Designing a minibinder for a Vulcanisaeta NDP-sugar synthase

The target is NDP-sugar synthase from Vulcanisaeta, possibly a single domain of it: MCKYRLTTISYNTAPSLLRPNVTIGSNTEIGPNVIIHRNTKIGSTAKIVNSLIFEGSSLCDGVYVSGSIIGSNTYIGKWTRVEDGSVIGDGVYIKDSVFIAKNTKIGPYREIMESIYKEGEIIL

The starting minibinder is: EEDEVFELLESEASKGGSGSTAVRKILRFLRELQEDANASGSERAREEYEYARTVVAPILERILESAQQ

Computed backbone of the complex, before any changes:
Amino acid sequence: MCKYRLTTISYNTAPSLLRPNVTIGSNTEIGPNVIIHRNTKIGSTAKIVNSLIFEGSSLCDGVYVSGSIIGSNTYIGKWTRVEDGSVIGDGVYIKDSVFIAKNTKIGPYREIMESIYKEGEIIL
Amino acid sequence: EEDEVFELLESEASKGGSGSTAVRKILRFLRELQEDANASGSERAREEYEYARTVVAPILERILESAQQ
């Protein structure tokens, strides 16, 4: 599992809205247009833009999320990318170094162990 | 666009699946912010609500555009 460090507040490219008990690792870029709900943890060197992340999720080091909705209690492994227009359900697990193409919809409690290169896939 | 966001959210919420679950959570979140702003009368709370709507709208538009293709 990824590890988090409660150290330096990372770069915050305003505007963004961080809810209570959000932790963000070093050198992570947040914004513009980002909402991160309570108890979500984001690792170091990540980049989150134009996205809404629901509560209790863990986004590991180096994660890139753009234009997407991330569900509650969802785990995104190191260096994984989630491209524009994707909807990731609650309780989803995404392995390290996975690529999620644009407009992908992933149902709740799914485990994504391989990249999804075709845009617009729906995994229920 | 303001009322259209809520109408769009309610429409997507009725469809079921992971998309509808996300939409229902967004609706709950926005309503909570709206209620907080109304109860407190605080300009900060109202600004947070308006900002949240600003973030949600383009994400939903993108999701809906992909569904129409």
């Amino acid at each position: 599992m990824c590890k988090y460090r409660l150290t330096t507040i990372s770069y915050n490219t305003a505007p963004s809205l961080l809810r209570p008990n959000v932790t963000i690792g070093s050198n992570t870029e947040i914004g513009p247009n980002v909402i991160i709900h309570r108890n979500t943890k984001i690792g170091s060197t990540a980049k989150i833009v134009n996205s809404l992340i629901f509560e209790g999720s863990s986004l590991c080091d180096g994660v890139y999320v753009s234009g997407s909705i991330i569900g509650s209690n969802t785990y995104i492994g190191k260096w994984t990318r989630v491209e524009d227009g994707s909807v990731i359900g609650d309780g989803v697990y995404i392995k390290d170094s996975v690529f999620i193409a644009k407009n992908t919809k992933i149902g709740p409690y799914r485990e994504i162990m391989e990249s999804i290169y075709k845009e617009g896939e729906i995994i229920l | 666009e303001e009322d259209e966001v809520f109408e769009l959210l309610e429409s997507e919420a009725s469809k079921g699946g992971s998309g509808s679950t996300a939409v229902r959570k967004i609706l709950r979140f926005l309503r909570e912010l709206q209620e907080d702003a109304n109860a407190s009368g605080s300009e900060r709370a109202r600004e947070e609500y308006e900002y949240a709507r600003t973030v949600v709208a383009p994400i939903l538009e993108r999701i809906l555009e992909s569904a129409q293709q």

Every structure and every change in binding described here is computed, and none has been measured.

Give me a call on the binder mutation E48->L: keep, cut, or indifferent? Cut; predicted binding worsens. E48, on the binder's third helix, lies against the target's L17. Leucine might seem a natural partner there, but this candidate cannot be placed on the target with confidence, so its contacts offer no explanation. The starting design remains the baseline, our best so far.

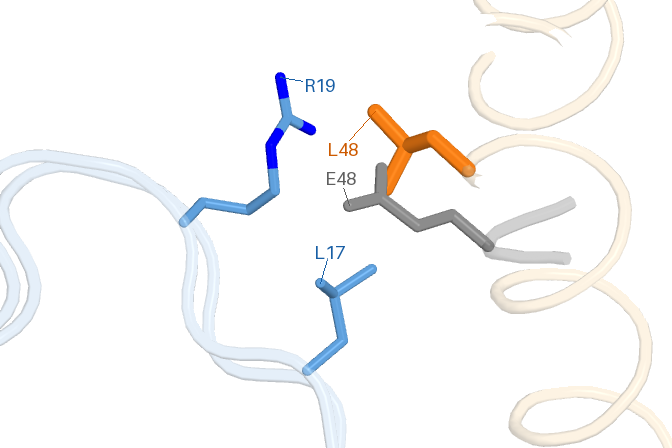
E48->L beside the target's L17 and R19, with the old side chain gray, the new one orange and target residues blue. These views use one predicted model apiece and draw its polar contacts as dashes; the description keeps to bonds found in a majority of the models.

Would F29->L, on the second helix, help or hurt the interaction? Help, the prediction says. Phenylalanine rests on the target's R19, I35 and H37; leucine keeps the latter two and trades R19 for L52. Nearby, the binder's L33 settles against R19 and its E32 forms a salt bridge with the target's R38. Perhaps removing the ring lets these neighbors fit better. L29 joins the baseline.

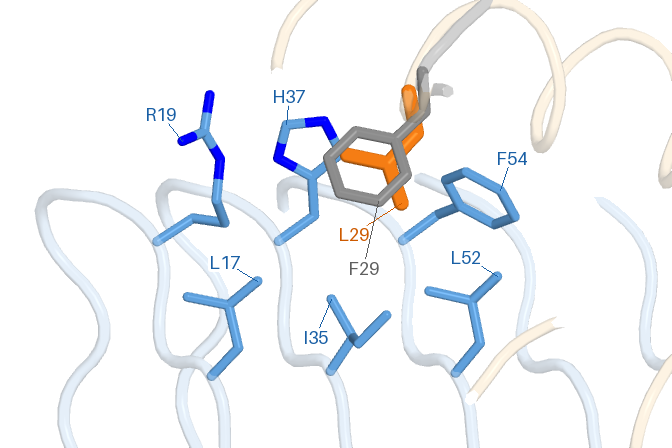
F29->L with the target's R19, I35, H37 and L52.

Does A52->V give the target a stronger partner than the baseline? No, a weaker one is predicted. This third-helix alanine only grazes the target's L17 and I35. Valine presses on I35, but the binder's L29 loses that same residue and its L33 leaves R19. Despite some gains elsewhere, the extra bulk seems to displace useful packing, so alanine stays.

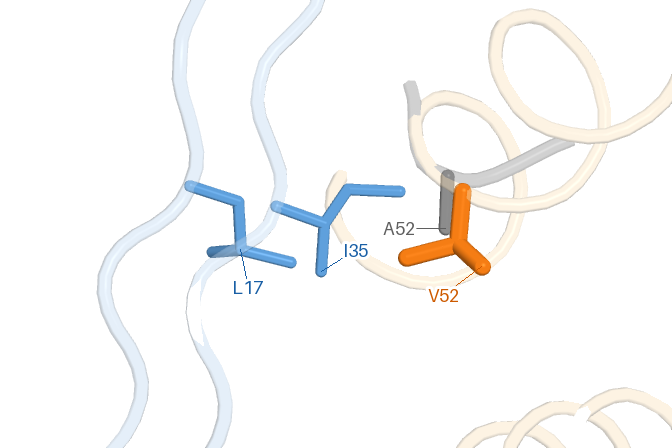
A52->V with the target's L17 and I35.

What is your call on G19->L: keep, cut, or indifferent? Keep; predicted binding improves. This second-helix glycine has no lasting contact, and leucine merely brushes the target's V87. Elsewhere, the binder's A22 meets the target's I69 and its E48 pairs with R19, while a hydrogen bond from its S66 to K105 disappears. Leucine favors a helix more than glycine does, so the benefit may be indirect.

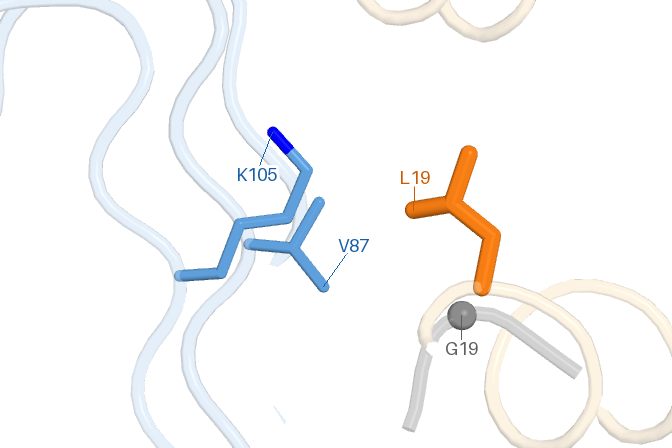
G19->L with the target's V87 and K105.

Would S18->L, next door, help or hurt? It is predicted to help. Serine scarcely reaches the target's K105, whereas leucine lies across K105, I106 and G107. A longer nonpolar side chain can cover this patch, including the hydrocarbon stem of the lysine, which probably explains the gain. The binder's R62 also picks up a salt bridge to the target's D84. L18 is carried forward with L19 and L29.

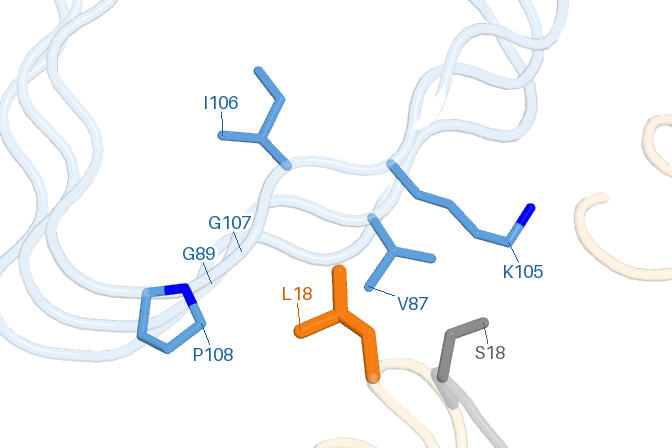
S18->L with the target's K105, I106 and G107.

Could you check whether K25->E makes a stronger partner? No, it makes a weaker one in the prediction. From the second helix, K25 leans on the target's F54, hydrogen-bonds to S72 and forms a salt bridge with D90. Glutamate retains only the F54 contact and brings a negative charge close to D90. Swapping attraction for repulsion is a likely cost, and we retain lysine.

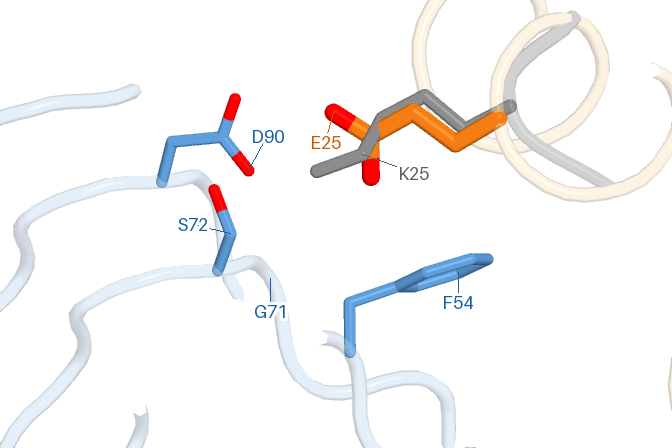
K25->E with the target's F54, S72 and D90.

Keep, cut, or indifferent for T54->E? Indifferent; predicted binding is about flat. Neither threonine nor glutamate at this third-helix position holds a contact with the target, so the new charge apparently has nothing to act on. The baseline stands.

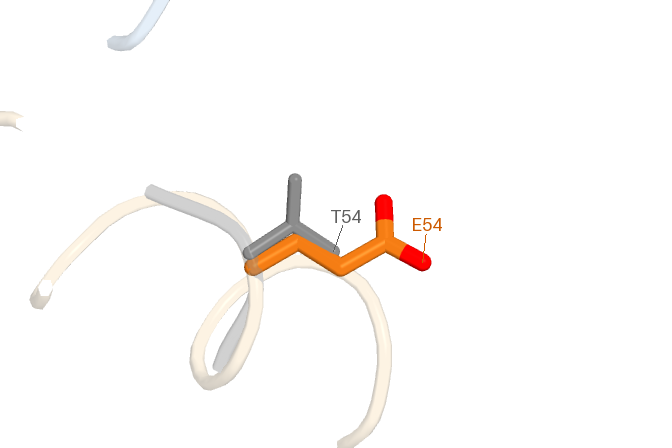
T54->E, with no target residue near enough to be drawn.

Would I59->V help or hurt? Neither, really, according to the prediction. Isoleucine, on the third helix, sits against the target's N50 and S51, while valine touches N50 and L52. The binder's V56 also reaches L52, and its L29 regains I35. These adjustments may make up for the missing carbon, but without a gain I59 stays.

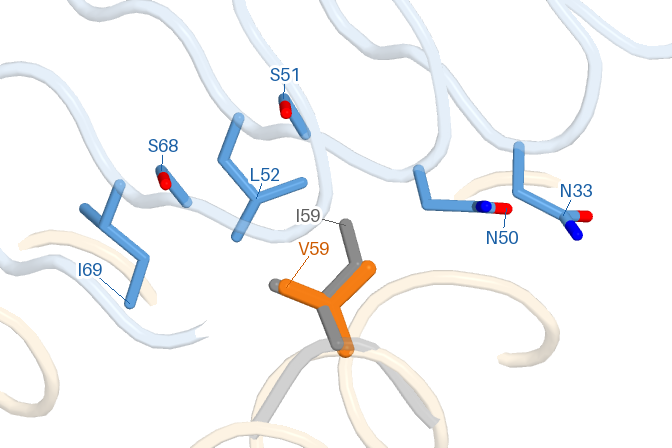
I59->V with the target's N50, S51 and L52.

Does L19->F offer the target a stronger partner than the baseline? No, the computed interaction is weaker. The ring loses even leucine's light touch on the target's V87. Contacts shift along the third helix too, with the binder's E48 losing its salt bridge to R19 and its R62 leaving N50. Size alone evidently does not explain why leucine suits this position, and leucine remains.

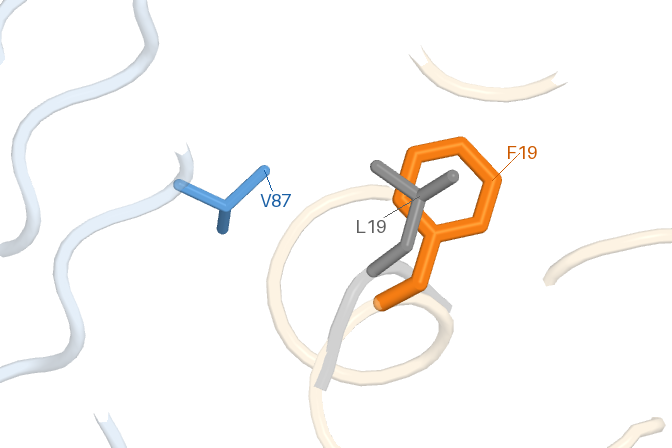
L19->F with the target's V87.

Give me a call on E48->D: keep, cut, or indifferent? Indifferent; predicted binding hardly moves. In the present baseline, E48 both touches the target's L17 and pairs with R19. The shorter aspartate holds on to L17 without the salt bridge, which suggests that this particular pairing is dispensable. We continue with glutamate.

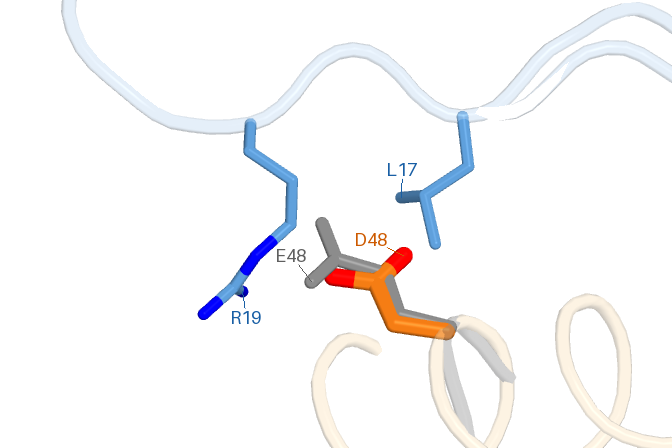
E48->D with the target's L17 and R19.

And would E48->I help or hurt? Hurt, by the prediction, so E48 stays. Isoleucine also keeps L17 and drops the salt bridge, but now more comes undone: the binder's E32 loses the target's R38, its L33 loses R19, and its Y51 loses a hydrogen bond to the backbone of P15. New contacts with the target's N33 and V34 do not appear to compensate. With leucine and isoleucine both worse and aspartate tolerated, this site seems to prefer an acidic, or at least polar, residue.

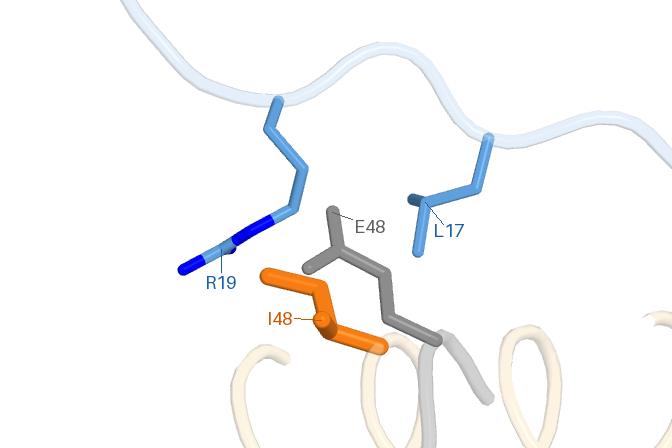
E48->I with the target's L17 and R19.

Is K25->I a stronger partner for the target? No, it is predicted to be far weaker, and we discard it. Isoleucine packs against the target's F54 and I69, but cannot bond to S72 or D90. Although the binder's L29 gains packing, its L18, A22 and I26 each lose a contact. Added nonpolar surface looks like a poor substitute for lysine's polar interactions and the fit around them.

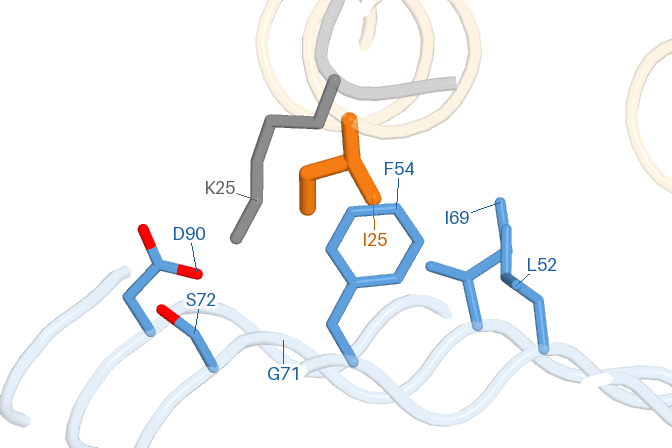
K25->I with the target's F54, I69, S72 and D90.

What about R62->Q: keep, cut, or indifferent? Indifferent; computed binding is much the same. On the third helix, arginine lies against the target's N50 and forms a salt bridge with D84. Glutamine gives up N50 and offers D84 a hydrogen bond instead. A neutral donor appears to be enough here, though R62 remains in the baseline.

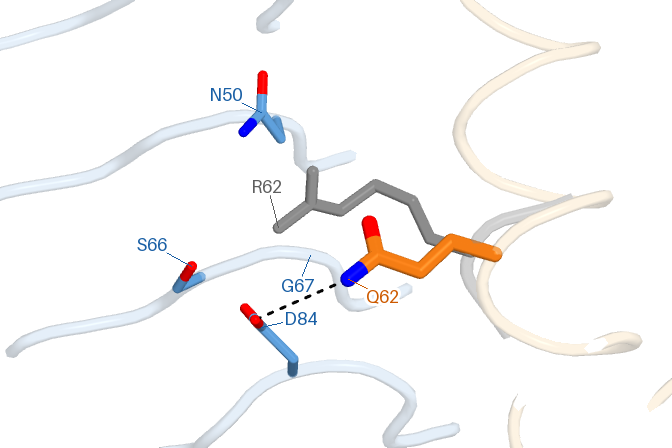
R62->Q with the target's N50 and D84.

Would I26->M help or hurt? Neither, as modelled. This second-helix isoleucine covers the target's L52 and F54. Flexible methionine keeps L52 and exchanges F54 for I69, while the binder's I59 also reaches L52. One set of hydrophobic contacts seems to stand in for another, and I26 is retained.

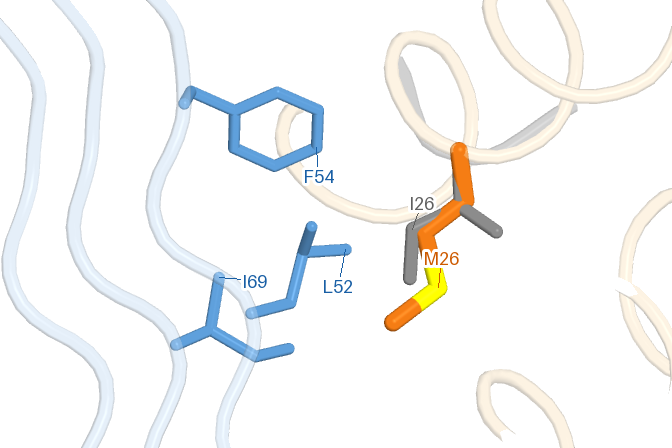
I26->M with the target's L52, F54 and I69.

Can you tell me whether I26->V gives the target a stronger partner? No, a weaker one is expected. Valine still touches the target's F54 but falls short of L52, and some third-helix contacts rearrange. Isoleucine and methionine both reach L52, so the position probably needs enough length to do so. Isoleucine stays.

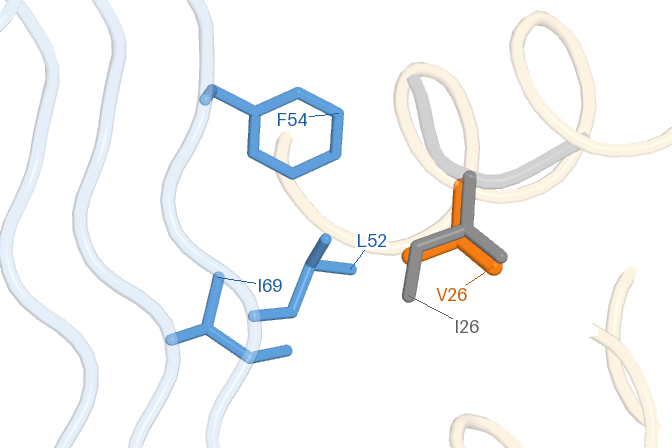
I26->V with the target's L52 and F54.

Keep, cut, or indifferent on K25->R? Cut; predicted binding worsens. Arginine reproduces lysine's packing on the target's F54, its hydrogen bond to S72 and its salt bridge with D90, so the contacts do not explain the loss. Preserving the charge is not sufficient in this candidate.

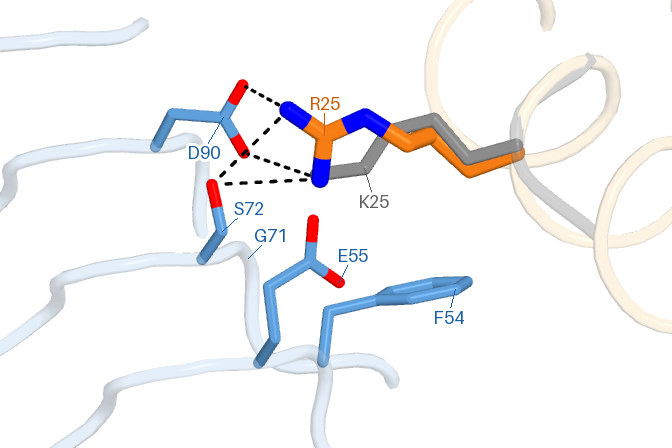
K25->R with the target's F54, S72 and D90.

Would S66->V, near the end of the third helix, help or hurt? Help, in the prediction. Serine touches the target's N103, with a backbone hydrogen bond between them. Valine loses that bond but spreads over D84, G85 and N103. The binder's R62 shifts from N50 to pack on D84, also nearing the like charge of the target's K102. The broader packing plausibly outweighs these costs, and V66 enters the baseline.

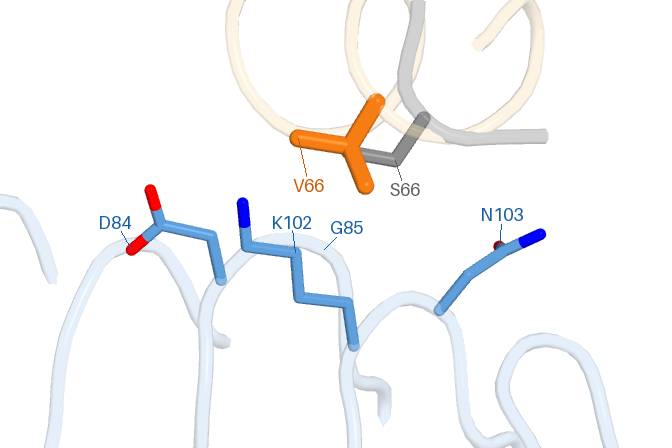
S66->V with the target's D84, G85, K102 and N103.

With V66 in place, does I59->V make a stronger partner than the baseline? No, the prediction is an equivalent one. Valine keeps isoleucine's contacts with the target's N50 and S51 and adds L52. Once again the binder's V56 gains L52 and its L29 gains I35. More contacts need not mean better predicted binding, and I59 stays.

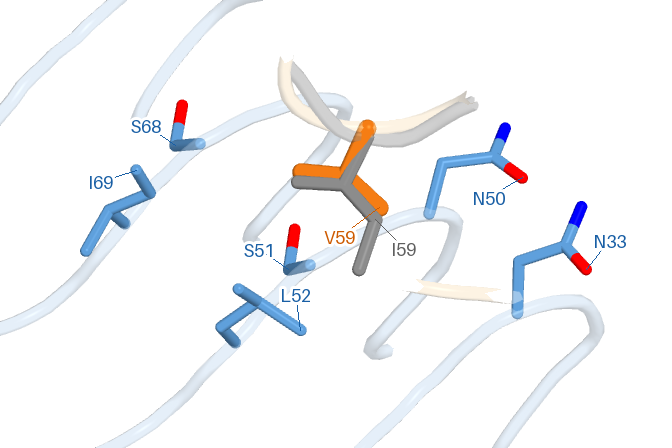
I59->V with the target's N50, S51 and L52.

The best design overall combines S18->L/G19->L/F29->L/S66->V. It is predicted to bind far better than the start, with a confidently modelled interface: EEDEVFELLESEASKGGLLSTAVRKILRLLRELQEDANASGSERAREEYEYARTVVAPILERILEVAQQ

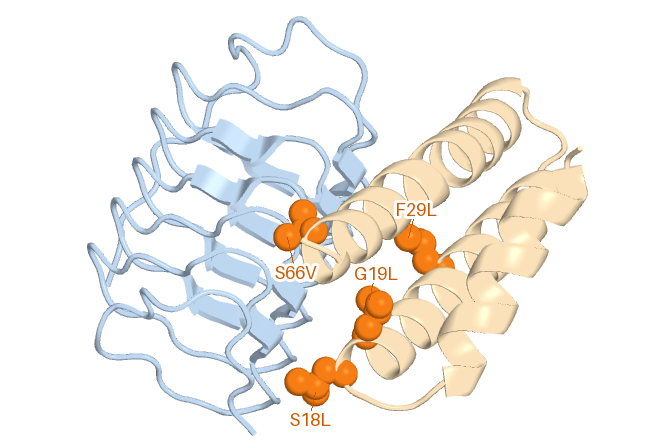
The whole final complex, with the target pale blue, the binder pale orange and the side chains that differ from the start as orange spheres.

So what does this target want? The predictions favor aliphatic side chains of suitable size along two binder helices. On the second, they favor leucine at 18 over the target's K105 to G107 and L124, leucine at 19 despite little direct contact, leucine at 29 against H37, and isoleucine or methionine at 26 to reach L52. On the third, they favor a small residue at 52, isoleucine or valine at 59 beside N50 and S51, and valine at 66 over D84, G85 and N103.

Among polar positions, the predictions favor lysine specifically at 25, facing the target's F54, S72 and D90. They accept either acid at 48, near L17 and R19, and arginine or glutamine at 62 for D84. The binder's Y51 bonds to the backbone of the target's P15 and S16, its V55 and I63 add packing, and its E32 and D36 pair with target arginines, though none of these was varied.

The changes to avoid, on these predictions, are replacing K25, putting a branched hydrocarbon at 48, enlarging 52 or shortening 26 to valine, and placing phenylalanine at 19 or 29.